Engineer: The target is basic blue protein from Mesangiospermae, with this sequence: MAQGSGSASQAKFWVALLFCFLVFWENVDAATYTVGGSNGWTFNMATWPRGKRFRAGDTLFFKYDATIHNVVAVNRGGYRSCITPAGAKVYKSGKDEVKLGKGMNYFICNIAGHCESGMKIAINAV

The starting antibody Fv, numbered sequentially along each chain, is: VH: QVQLVQSGAEVKKPGASVKVSCKASGYTFTYPFMNWMRQAPGQGLEWMGWIITDNGFTKYADKFQGRVTFTLDTSISTAYMELSRLRSDDTAVYYCARGGKGGIHLAYWGQGTLVTVSS VL: DVVMTQSPLSLPVTLGQPASISCRSSQSLLNSNGNNLLHWYLQKPGQSPQLLIYKASNRYSGVPDRFSGSGSGTDFTLKISRVEAEDVGVYYCMQTVTGTLTFGQGTKLEIK

Predicted structure:
């Protein structure tokens, strides 16, 4: 296979190979994370996100006892002070799938005392 | 089964402090809130506050803010309530209590600790 | 602060007859999950309080079925279908919706 005779063909080959690699890489990216792993969404969750890499469009799966917990999407202030902002989205099915937006995502359980007991997570999705 | 065992009765003079202990034993706790209540003779129940056993965060009822301190010794599964600058109207039975399965509604209660404040 | 008001404060009852205790709150006890966080306790003479009813209507384990709770929002009722001698004591309602706990004044049930 002579290099000189296939110069334009080799360039097309390498561009096609690079494109396939980039397409393959992008097609692997959407992931689902079970919050808290086998323990599910419960107390002391603030450290659960450590060591994980989240991307915009990834899904968090919250599994919990809906008679005693919920999931509330909050802002940074609500995360820090365990306060539900007006109009916050509340999930309460016990099996909630929540898609991550780009940037910081904050979730708490707003049942009285639960967020203070570590039922909260902060996730940066890139 | 969860048991909460409190320290024994105490007699104190006005101006002193008292520290009541509450030792938990039995199964792993589901809800990490230890609550403290008191009940003056012939009176109703009064909530004093709670401590979160996992991180030590406290919430005190406004009436006791500045006089009460909750602490933990997790090595012996014990919570403490200290009330300072005692007055005769602090004479009461003091209870620890915590929730079980299903929420923070108080399913488990200690036996109570009588604190008598008299000159 | 949430104010919890019980009625009546004293309740003499004939053995075998029904009894009813009212609890009113100064604000709704309904949480974001749709649960009424109102609970009922009995303190028998010389004992610690014991849980009877949680979340307005749920009977705690071991509580006889003659006890029932009802109500929503700000108005709640504890009923005893047939009072027995062992039911003597002081009944308290208590709220947990605000993250602070508030008891009613208590209702003393006595056999007349």
């Amino acid at each position: 296979m002579a290099q000189g005779s296939g110069s334009a063909s080799q360039a097309k080959f390498w561009v096609a190979l690079l494109f396939c690699f980039l397409v393959f890489w992008e097609n692997v990216d959407a992931a689902t994370y079970t919050v808290g792993g086998s323990n599910g969404w419960t107390f002391n969750m603030a450290t659960w996100p450590r060591g994980k890499r989240f991307r915009a469009g990834d899904t968090l799966f919250f599994k919990y006892d809906a008679t005693i917990h919920n999931v509330v999407a909050v802002n940074r202030g609500g995360y820090r002070s365990c306060i539900t902002p007006a109009g916050a989205k509340v999930y309460k099915s016990g099996k909630d799938e929540v898609k991550l937006g780009k940037g910081m995502n904050y979730f708490i359980c707003n049942i009285a005392g639960h967020c203070e007991s570590g039922m909260k997570i902060a996730i940066n999705a890139v | 089964q969860v048991q909460l065992v409190q320290s024994g009765a105490e007699v104190k003079k006005p101006g002193a402090s008292v520290k009541v202990s509450c030792k938990a034993s039995g199964y792993t706790f589901t809800y990490p809130f230890m609550n403290w209540m008191r009940q003056a003779p012939g009176q109703g129940l009064e909530w004093m506050g709670w401590i979160i056993t996992d991180n030590g965060f406290t919430k005190y009822a406004d009436k006791f803010q500045g006089r009460v301190t909750f602490t933990l010794d997790t090595s012996i599964s014990t919570a403490y309530m200290e009330l300072s600058r005692l007055r005769s109207d602090d004479t009461a039975v003091y209870y620890c209590a915590r929730g079980g399965k299903g929420g923070i509604h108080l399913a488990y209660w200690g036996q109570g600790t009588l604190v008598t404040v008299s000159s | 602060d949430v104010v919890m008001t019980q009625s009546p404060l004293s309740l003499p009852v004939t053995l075998g007859q029904p009894a009813s205790i009212s609890c009113r709150s100064s604000q709704s006890l309904l949480n974001s999950n749709g649960n009424n966080l109102l609970h009922w306790y009995l303190q028998k003479p010389g004992q610690s309080p014991q849980l009877l009813i949680y979340k307005a209507s749920n009977r705690y384990s071991g509580v006889p079925d003659r006890f029932s709770g009802s109500g929503s929002g700000t108005d709640f009722t504890l009923k005893i279908s047939r009072v027995e001698a062992e039911d003597v004591g002081v009944y308290y309602c208590m709220q947990t919706v605000t993250g602070t706990l508030t008891f009613g004044q208590g209702t003393k049930l006595e056999i007349k």

Analyst: Every structure and outcome here comes from a computer model of the complex, with no laboratory measurement behind it.

Engineer: What happens with heavy-chain Phe33Gln plus light-chain Ser32Gln?

Analyst: Phe33 rests against target Gly113 and His114, while Ser32 grazes target Asn70, Lys92 and Asn110. The pair is predicted to be very harmful, and the starting design remains the current lead. The model cannot place this variant with confidence. Lost aromatic packing is a plausible cause, but the two mutations are not separated.

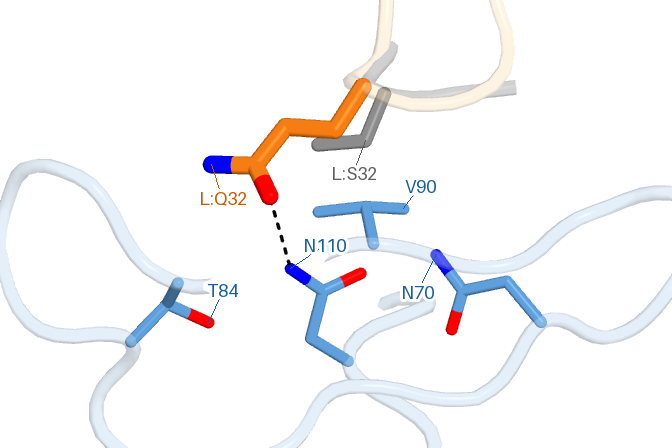
Light-chain Ser32Gln near target Asn70, Val90 and Asn110, with the old side chain gray, the new one orange and target residues blue. The close-ups each come from a single predicted structure, whose polar contacts are dashed; only those that persist from model to model count as bonds in the text.

Engineer: And light-chain Asn36Ile?

Analyst: Asn36 has no consistent contact with the target. The mutation is computed to be about neutral and is not kept. Isoleucine makes no steady contact either. Two heavy-chain contacts disappear at no evident cost: Tyr31 against target Phe43, and the hydrogen bond from Asn55 to the target's Glu116 backbone.

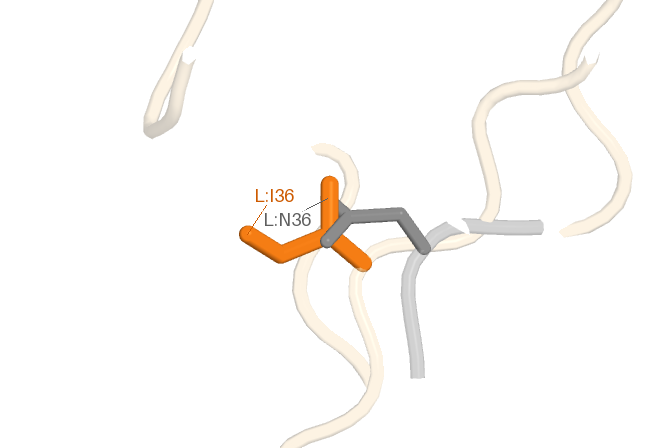
Light-chain Asn36Ile, with no target residue near enough to show.

Engineer: What about heavy-chain Pro32Asn?

Analyst: Pro32, in CDR-H1, lies against target Phe43. By the model, this variant is much less likely to bind, and it is dropped. No reliable pose emerges. Proline probably offers the aromatic ring a nonpolar surface and stiffens the loop, and asparagine does neither well.

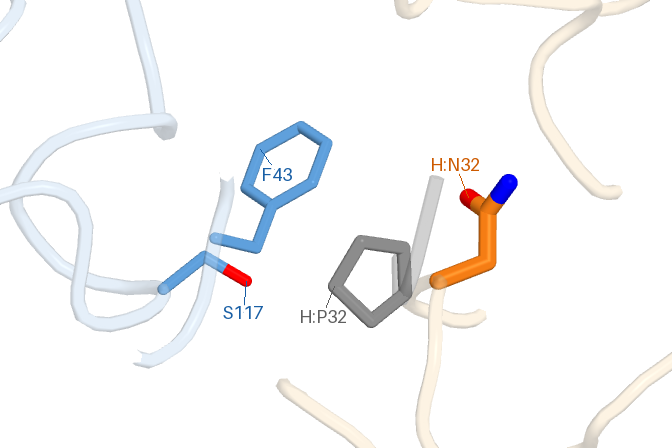
Heavy-chain Pro32Asn laid onto the earlier design's pose, beside target Phe43 and Ser117.

Engineer: How do light-chain Asn33Ile and Lys55Ile fare together?

Analyst: Asn33 hydrogen-bonds to the backbone of target Ala66 and His69, and both bonds to and packs against target Asn70. Lys55 bonds to the target's Thr67 backbone. The variant is expected to be a weaker binder and is set aside. Its placement is uncertain, but isoleucine side chains cannot form hydrogen bonds, so either mutation could be responsible.

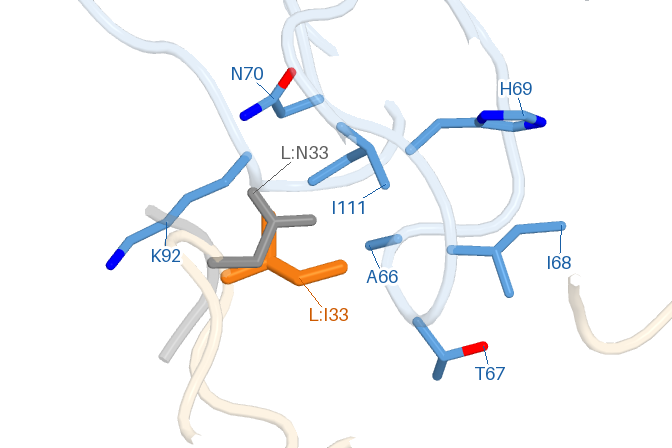
Light-chain Asn33Ile among target Ala66, Thr67, His69 and Asn70.

Engineer: And light-chain Asn33Thr alone?

Analyst: This changes the same link to target Ala66, His69 and Asn70. It is computed to be strongly unfavorable, so asparagine stays. The model finds no convincing pose. Threonine is polar but shorter and branched, and its hydroxyl probably cannot replace an amide that donates and accepts several hydrogen bonds at once.

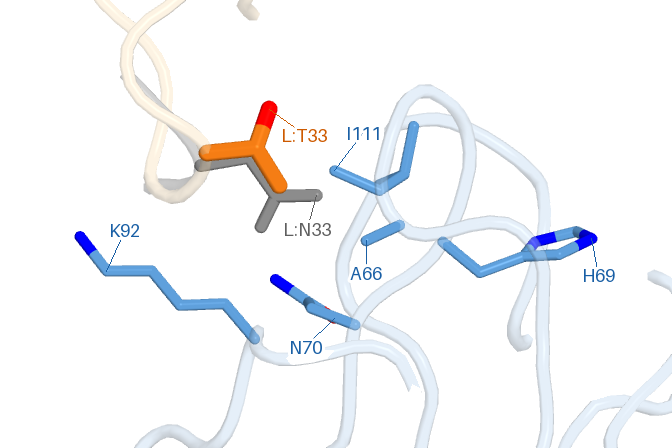
Light-chain Asn33Thr beside target Ala66, His69 and Asn70.

Engineer: What do heavy-chain Thr30Met and Phe33Thr do?

Analyst: Thr30 has no regular target partner, and Phe33 covers target Gly113 and His114. The variant is predicted to bind far more weakly and is discarded. It has no dependable pose. Both variants that replace Phe33 fare badly, which suggests the ring matters, although each carries a second mutation.

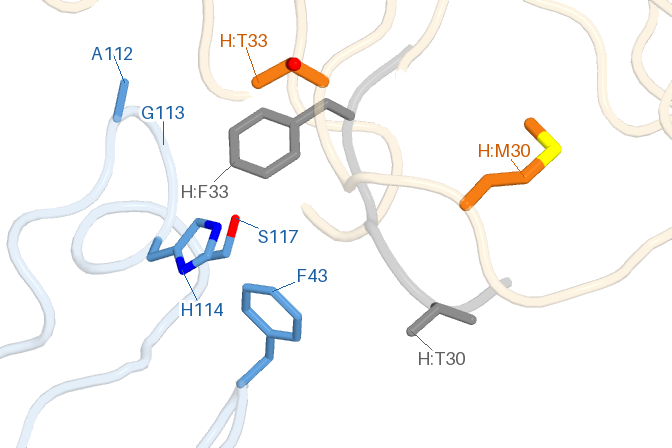
Heavy-chain Phe33Thr and Thr30Met with target Phe43, Gly113 and His114.

Engineer: What about light-chain Gly99Lys?

Analyst: Gly99, in CDR-L3, only brushes target Ala112. The mutation is predicted to be helpful, and this variant becomes the current lead. Lysine packs against target Ala112 and Glu116 and forms a salt bridge with the glutamate. Its long side chain likely spans a gap that glycine leaves open, bringing a positive charge to an acidic spot.

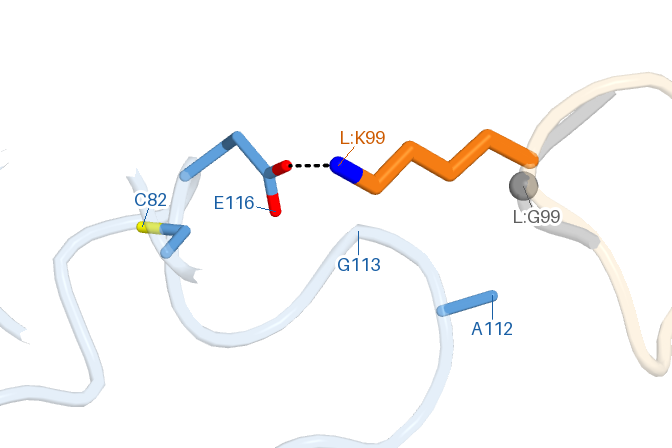
Light-chain Gly99Lys near target Ala112, Gly113 and Glu116.

Engineer: On that lead, what about heavy-chain Asp54Ser with light-chain Asn33Arg?

Analyst: Asp54 hydrogen-bonds to target Asn44, and Asn33 still bonds to target Ala66, His69 and Asn70. The model makes this variant much less likely to bind, so the lead is unchanged. It cannot be positioned reliably. Arginine may be too bulky for the asparagine's site, though Asp54Ser could contribute too.

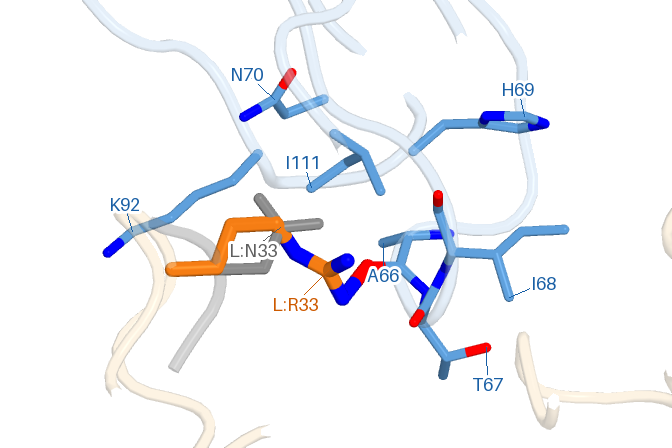
Light-chain Asn33Arg among target Ala66, His69, Asn70 and Lys92.

Engineer: And heavy-chain Ile52Asn with Asp54Asn?

Analyst: In CDR-H2, Ile52 leans on target Glu116 and Ser117, and Asp54 bonds to target Asn44. The pair is computed to be favorable, and both join the current lead. Asn52 hydrogen-bonds to target Ser117, which also gains packing from heavy-chain Phe57. Asn54 merely skims target Phe43 and Asn44. A polar residue may suit Ser117, and removing a negative charge may help on a surface bearing Glu116, but neither mutation can be credited alone.

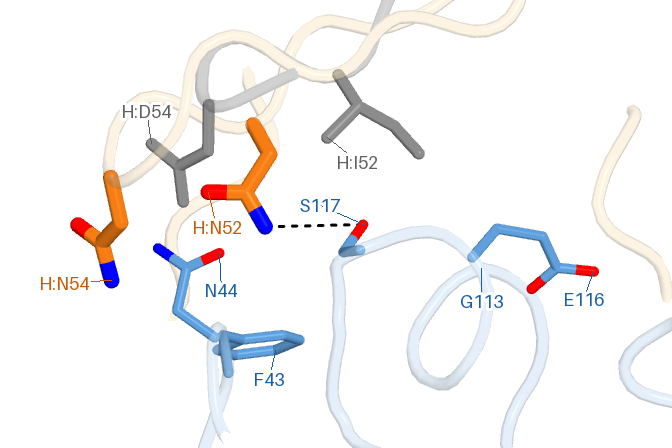
Heavy-chain Ile52Asn and Asp54Asn with target Phe43, Asn44, Glu116 and Ser117.

Engineer: How does light-chain Leu37Met fare?

Analyst: Leu37 makes no steady contact with the target. The variant is predicted to bind more tightly and takes over as the current lead. Methionine has no steady target contact either, so the contacts do not explain the gain.

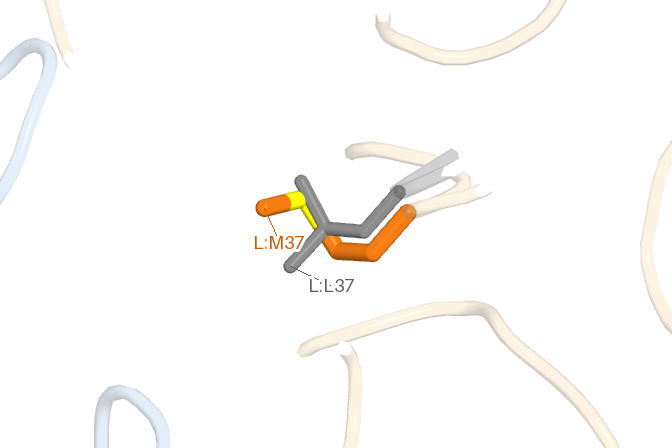
Light-chain Leu37Met, with no target residue close enough to appear.

Engineer: What happens with light-chain Asn33Glu?

Analyst: In this lead, Asn33 bonds to target Asn70 and the His69 backbone, and lies against target Lys92. Glutamate is predicted to be very harmful and is not adopted. No trustworthy pose results. Despite the nearby lysine, a carboxylate is probably a poor substitute because it cannot donate hydrogen bonds, and this side chain is also longer.

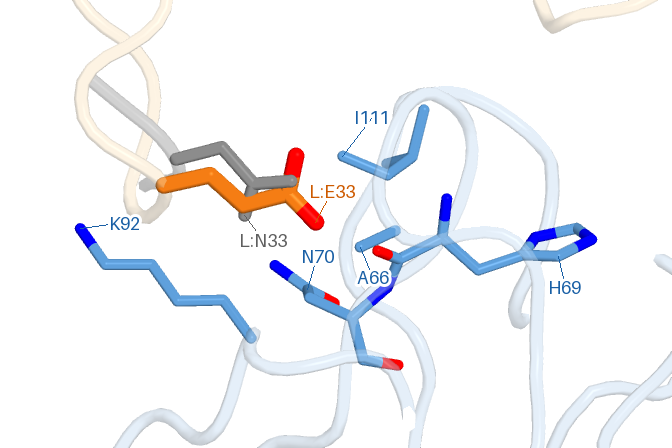
Light-chain Asn33Glu beside target His69, Asn70 and Lys92.

Engineer: And light-chain Ser32His?

Analyst: Ser32 now sits against target Val90 and hydrogen-bonds to target Asn110. A weaker binder is expected, so serine stays. Histidine keeps both contacts, which leaves the decline unexplained, though its larger ring may fit less comfortably.

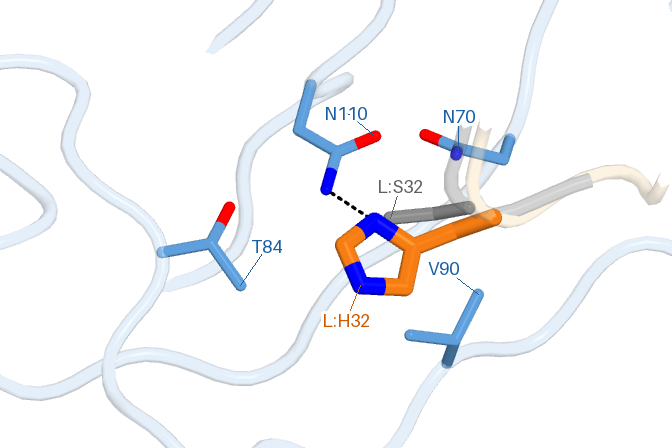
Light-chain Ser32His near target Val90 and Asn110.

Engineer: What about heavy-chain Phe57Asn with light-chain Lys55His?

Analyst: Phe57 covers target Glu116 and Ser117, and Lys55 bonds to the target's Thr67 backbone. The combination is computed to be highly unfavorable and is rejected. Asn57 scarcely reaches Glu116, His55 has no stable contact, and heavy-chain Asn55 loses a bond to the target's Ser117 backbone. Loosening two separate patches probably explains the drop, with each mutation's share unknown.

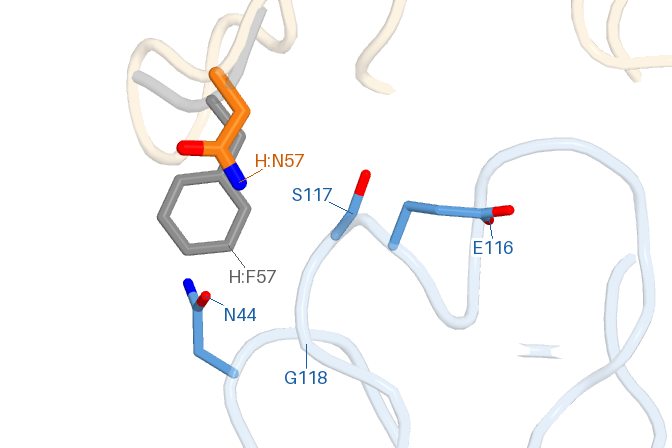
Heavy-chain Phe57Asn with target Asn44, Glu116 and Ser117.

Engineer: What does heavy-chain Gly103Ile do?

Analyst: Gly103, in CDR-H3, lightly touches target Ile68. The mutation is predicted to be harmless but no real help, and it is not carried forward. Isoleucine packs against Ile68, while light-chain Lys55 loses its bond to target Thr67. The gain and loss may cancel.

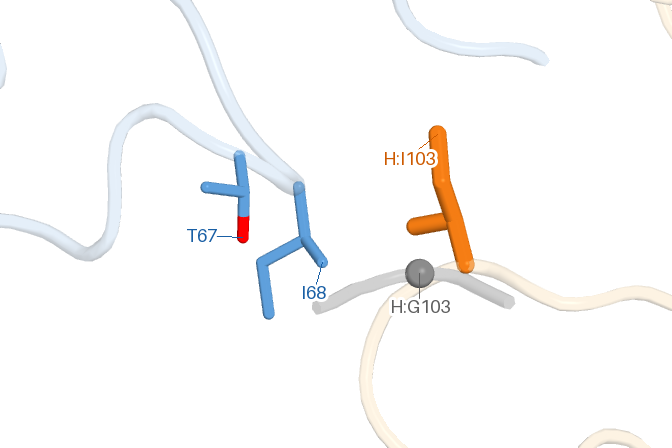
Heavy-chain Gly103Ile beside target Thr67 and Ile68.

Engineer: And heavy-chain Asn52Ser with light-chain Thr98Val?

Analyst: In the current lead, Asn52 only grazes target Phe43 and Ser117, and Thr98 brushes target Ala112. This variant is expected to be a stronger binder and becomes the lead. Ser52 hydrogen-bonds to Ser117, while Val98 stays in marginal contact with Ala112. Heavy-chain Asn55 trades its bonds to target Asn44 and the Ser117 backbone for a bond to the Glu116 backbone and packing against Ser117, which heavy-chain Phe57 no longer covers. The smaller serine may let CDR-H2 settle differently, but Thr98Val could also contribute.

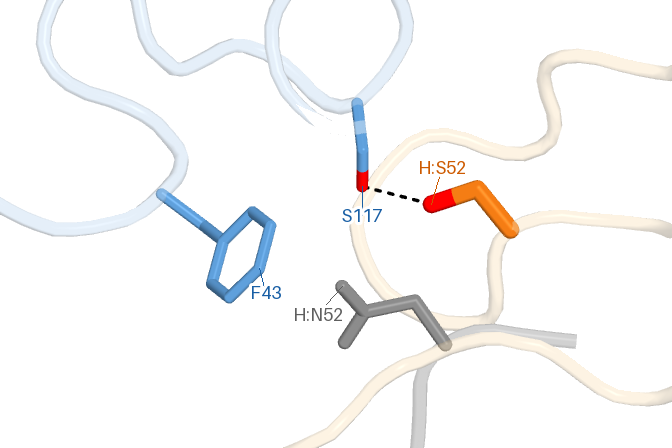
Heavy-chain Asn52Ser near target Phe43 and Ser117.

Engineer: Which design ranks best overall?

Analyst: That last variant, which is predicted to bind far more tightly than the start. Relative to the start, it carries heavy-chain Ile52Ser and Asp54Asn, and light-chain Leu37Met, Thr98Val and Gly99Lys.

Its sequence is: VH: QVQLVQSGAEVKKPGASVKVSCKASGYTFTYPFMNWMRQAPGQGLEWMGWISTNNGFTKYADKFQGRVTFTLDTSISTAYMELSRLRSDDTAVYYCARGGKGGIHLAYWGQGTLVTVSS VL: DVVMTQSPLSLPVTLGQPASISCRSSQSLLNSNGNNMLHWYLQKPGQSPQLLIYKASNRYSGVPDRFSGSGSGTDFTLKISRVEAEDVGVYYCMQTVVKTLTFGQGTKLEIK

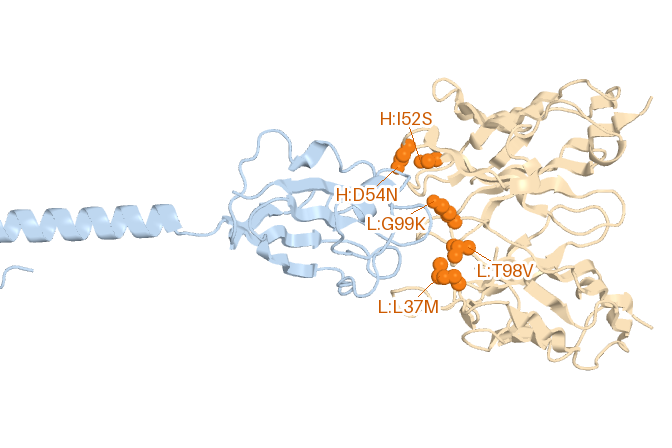
The whole final complex, with the target pale blue, the binder pale orange and side chains that differ from the start as orange spheres.

Engineer: So what does this target want from a binder?

Analyst: The predictions favor ring packing and well-placed polar groups against its loops. Heavy-chain Tyr31, Pro32, Phe33 and Trp50 together cover target Phe43, Gly113 and His114. Around target Glu116 and Ser117, the favored arrangement has a positive lysine at light-chain 99 and a small hydrogen-bonding residue at heavy-chain 52, supported by heavy-chain Asn55 and Phe57. The target loop from Ala66 to Asn70 is met by hydrogen bonds from light-chain Asn33 and Lys55, and the compact light-chain Ser32 bonds to target Asn110. Methionine is favored over leucine at light-chain 37, without a steady target contact.

The predictions argue most consistently against replacing light-chain Asn33, where variants with isoleucine, threonine, arginine and glutamate all lose ground. They also disfavor enlarging light-chain Ser32 and swapping heavy-chain Pro32, Phe33 or Phe57 for polar side chains, although the evidence for both phenylalanines comes from paired mutations.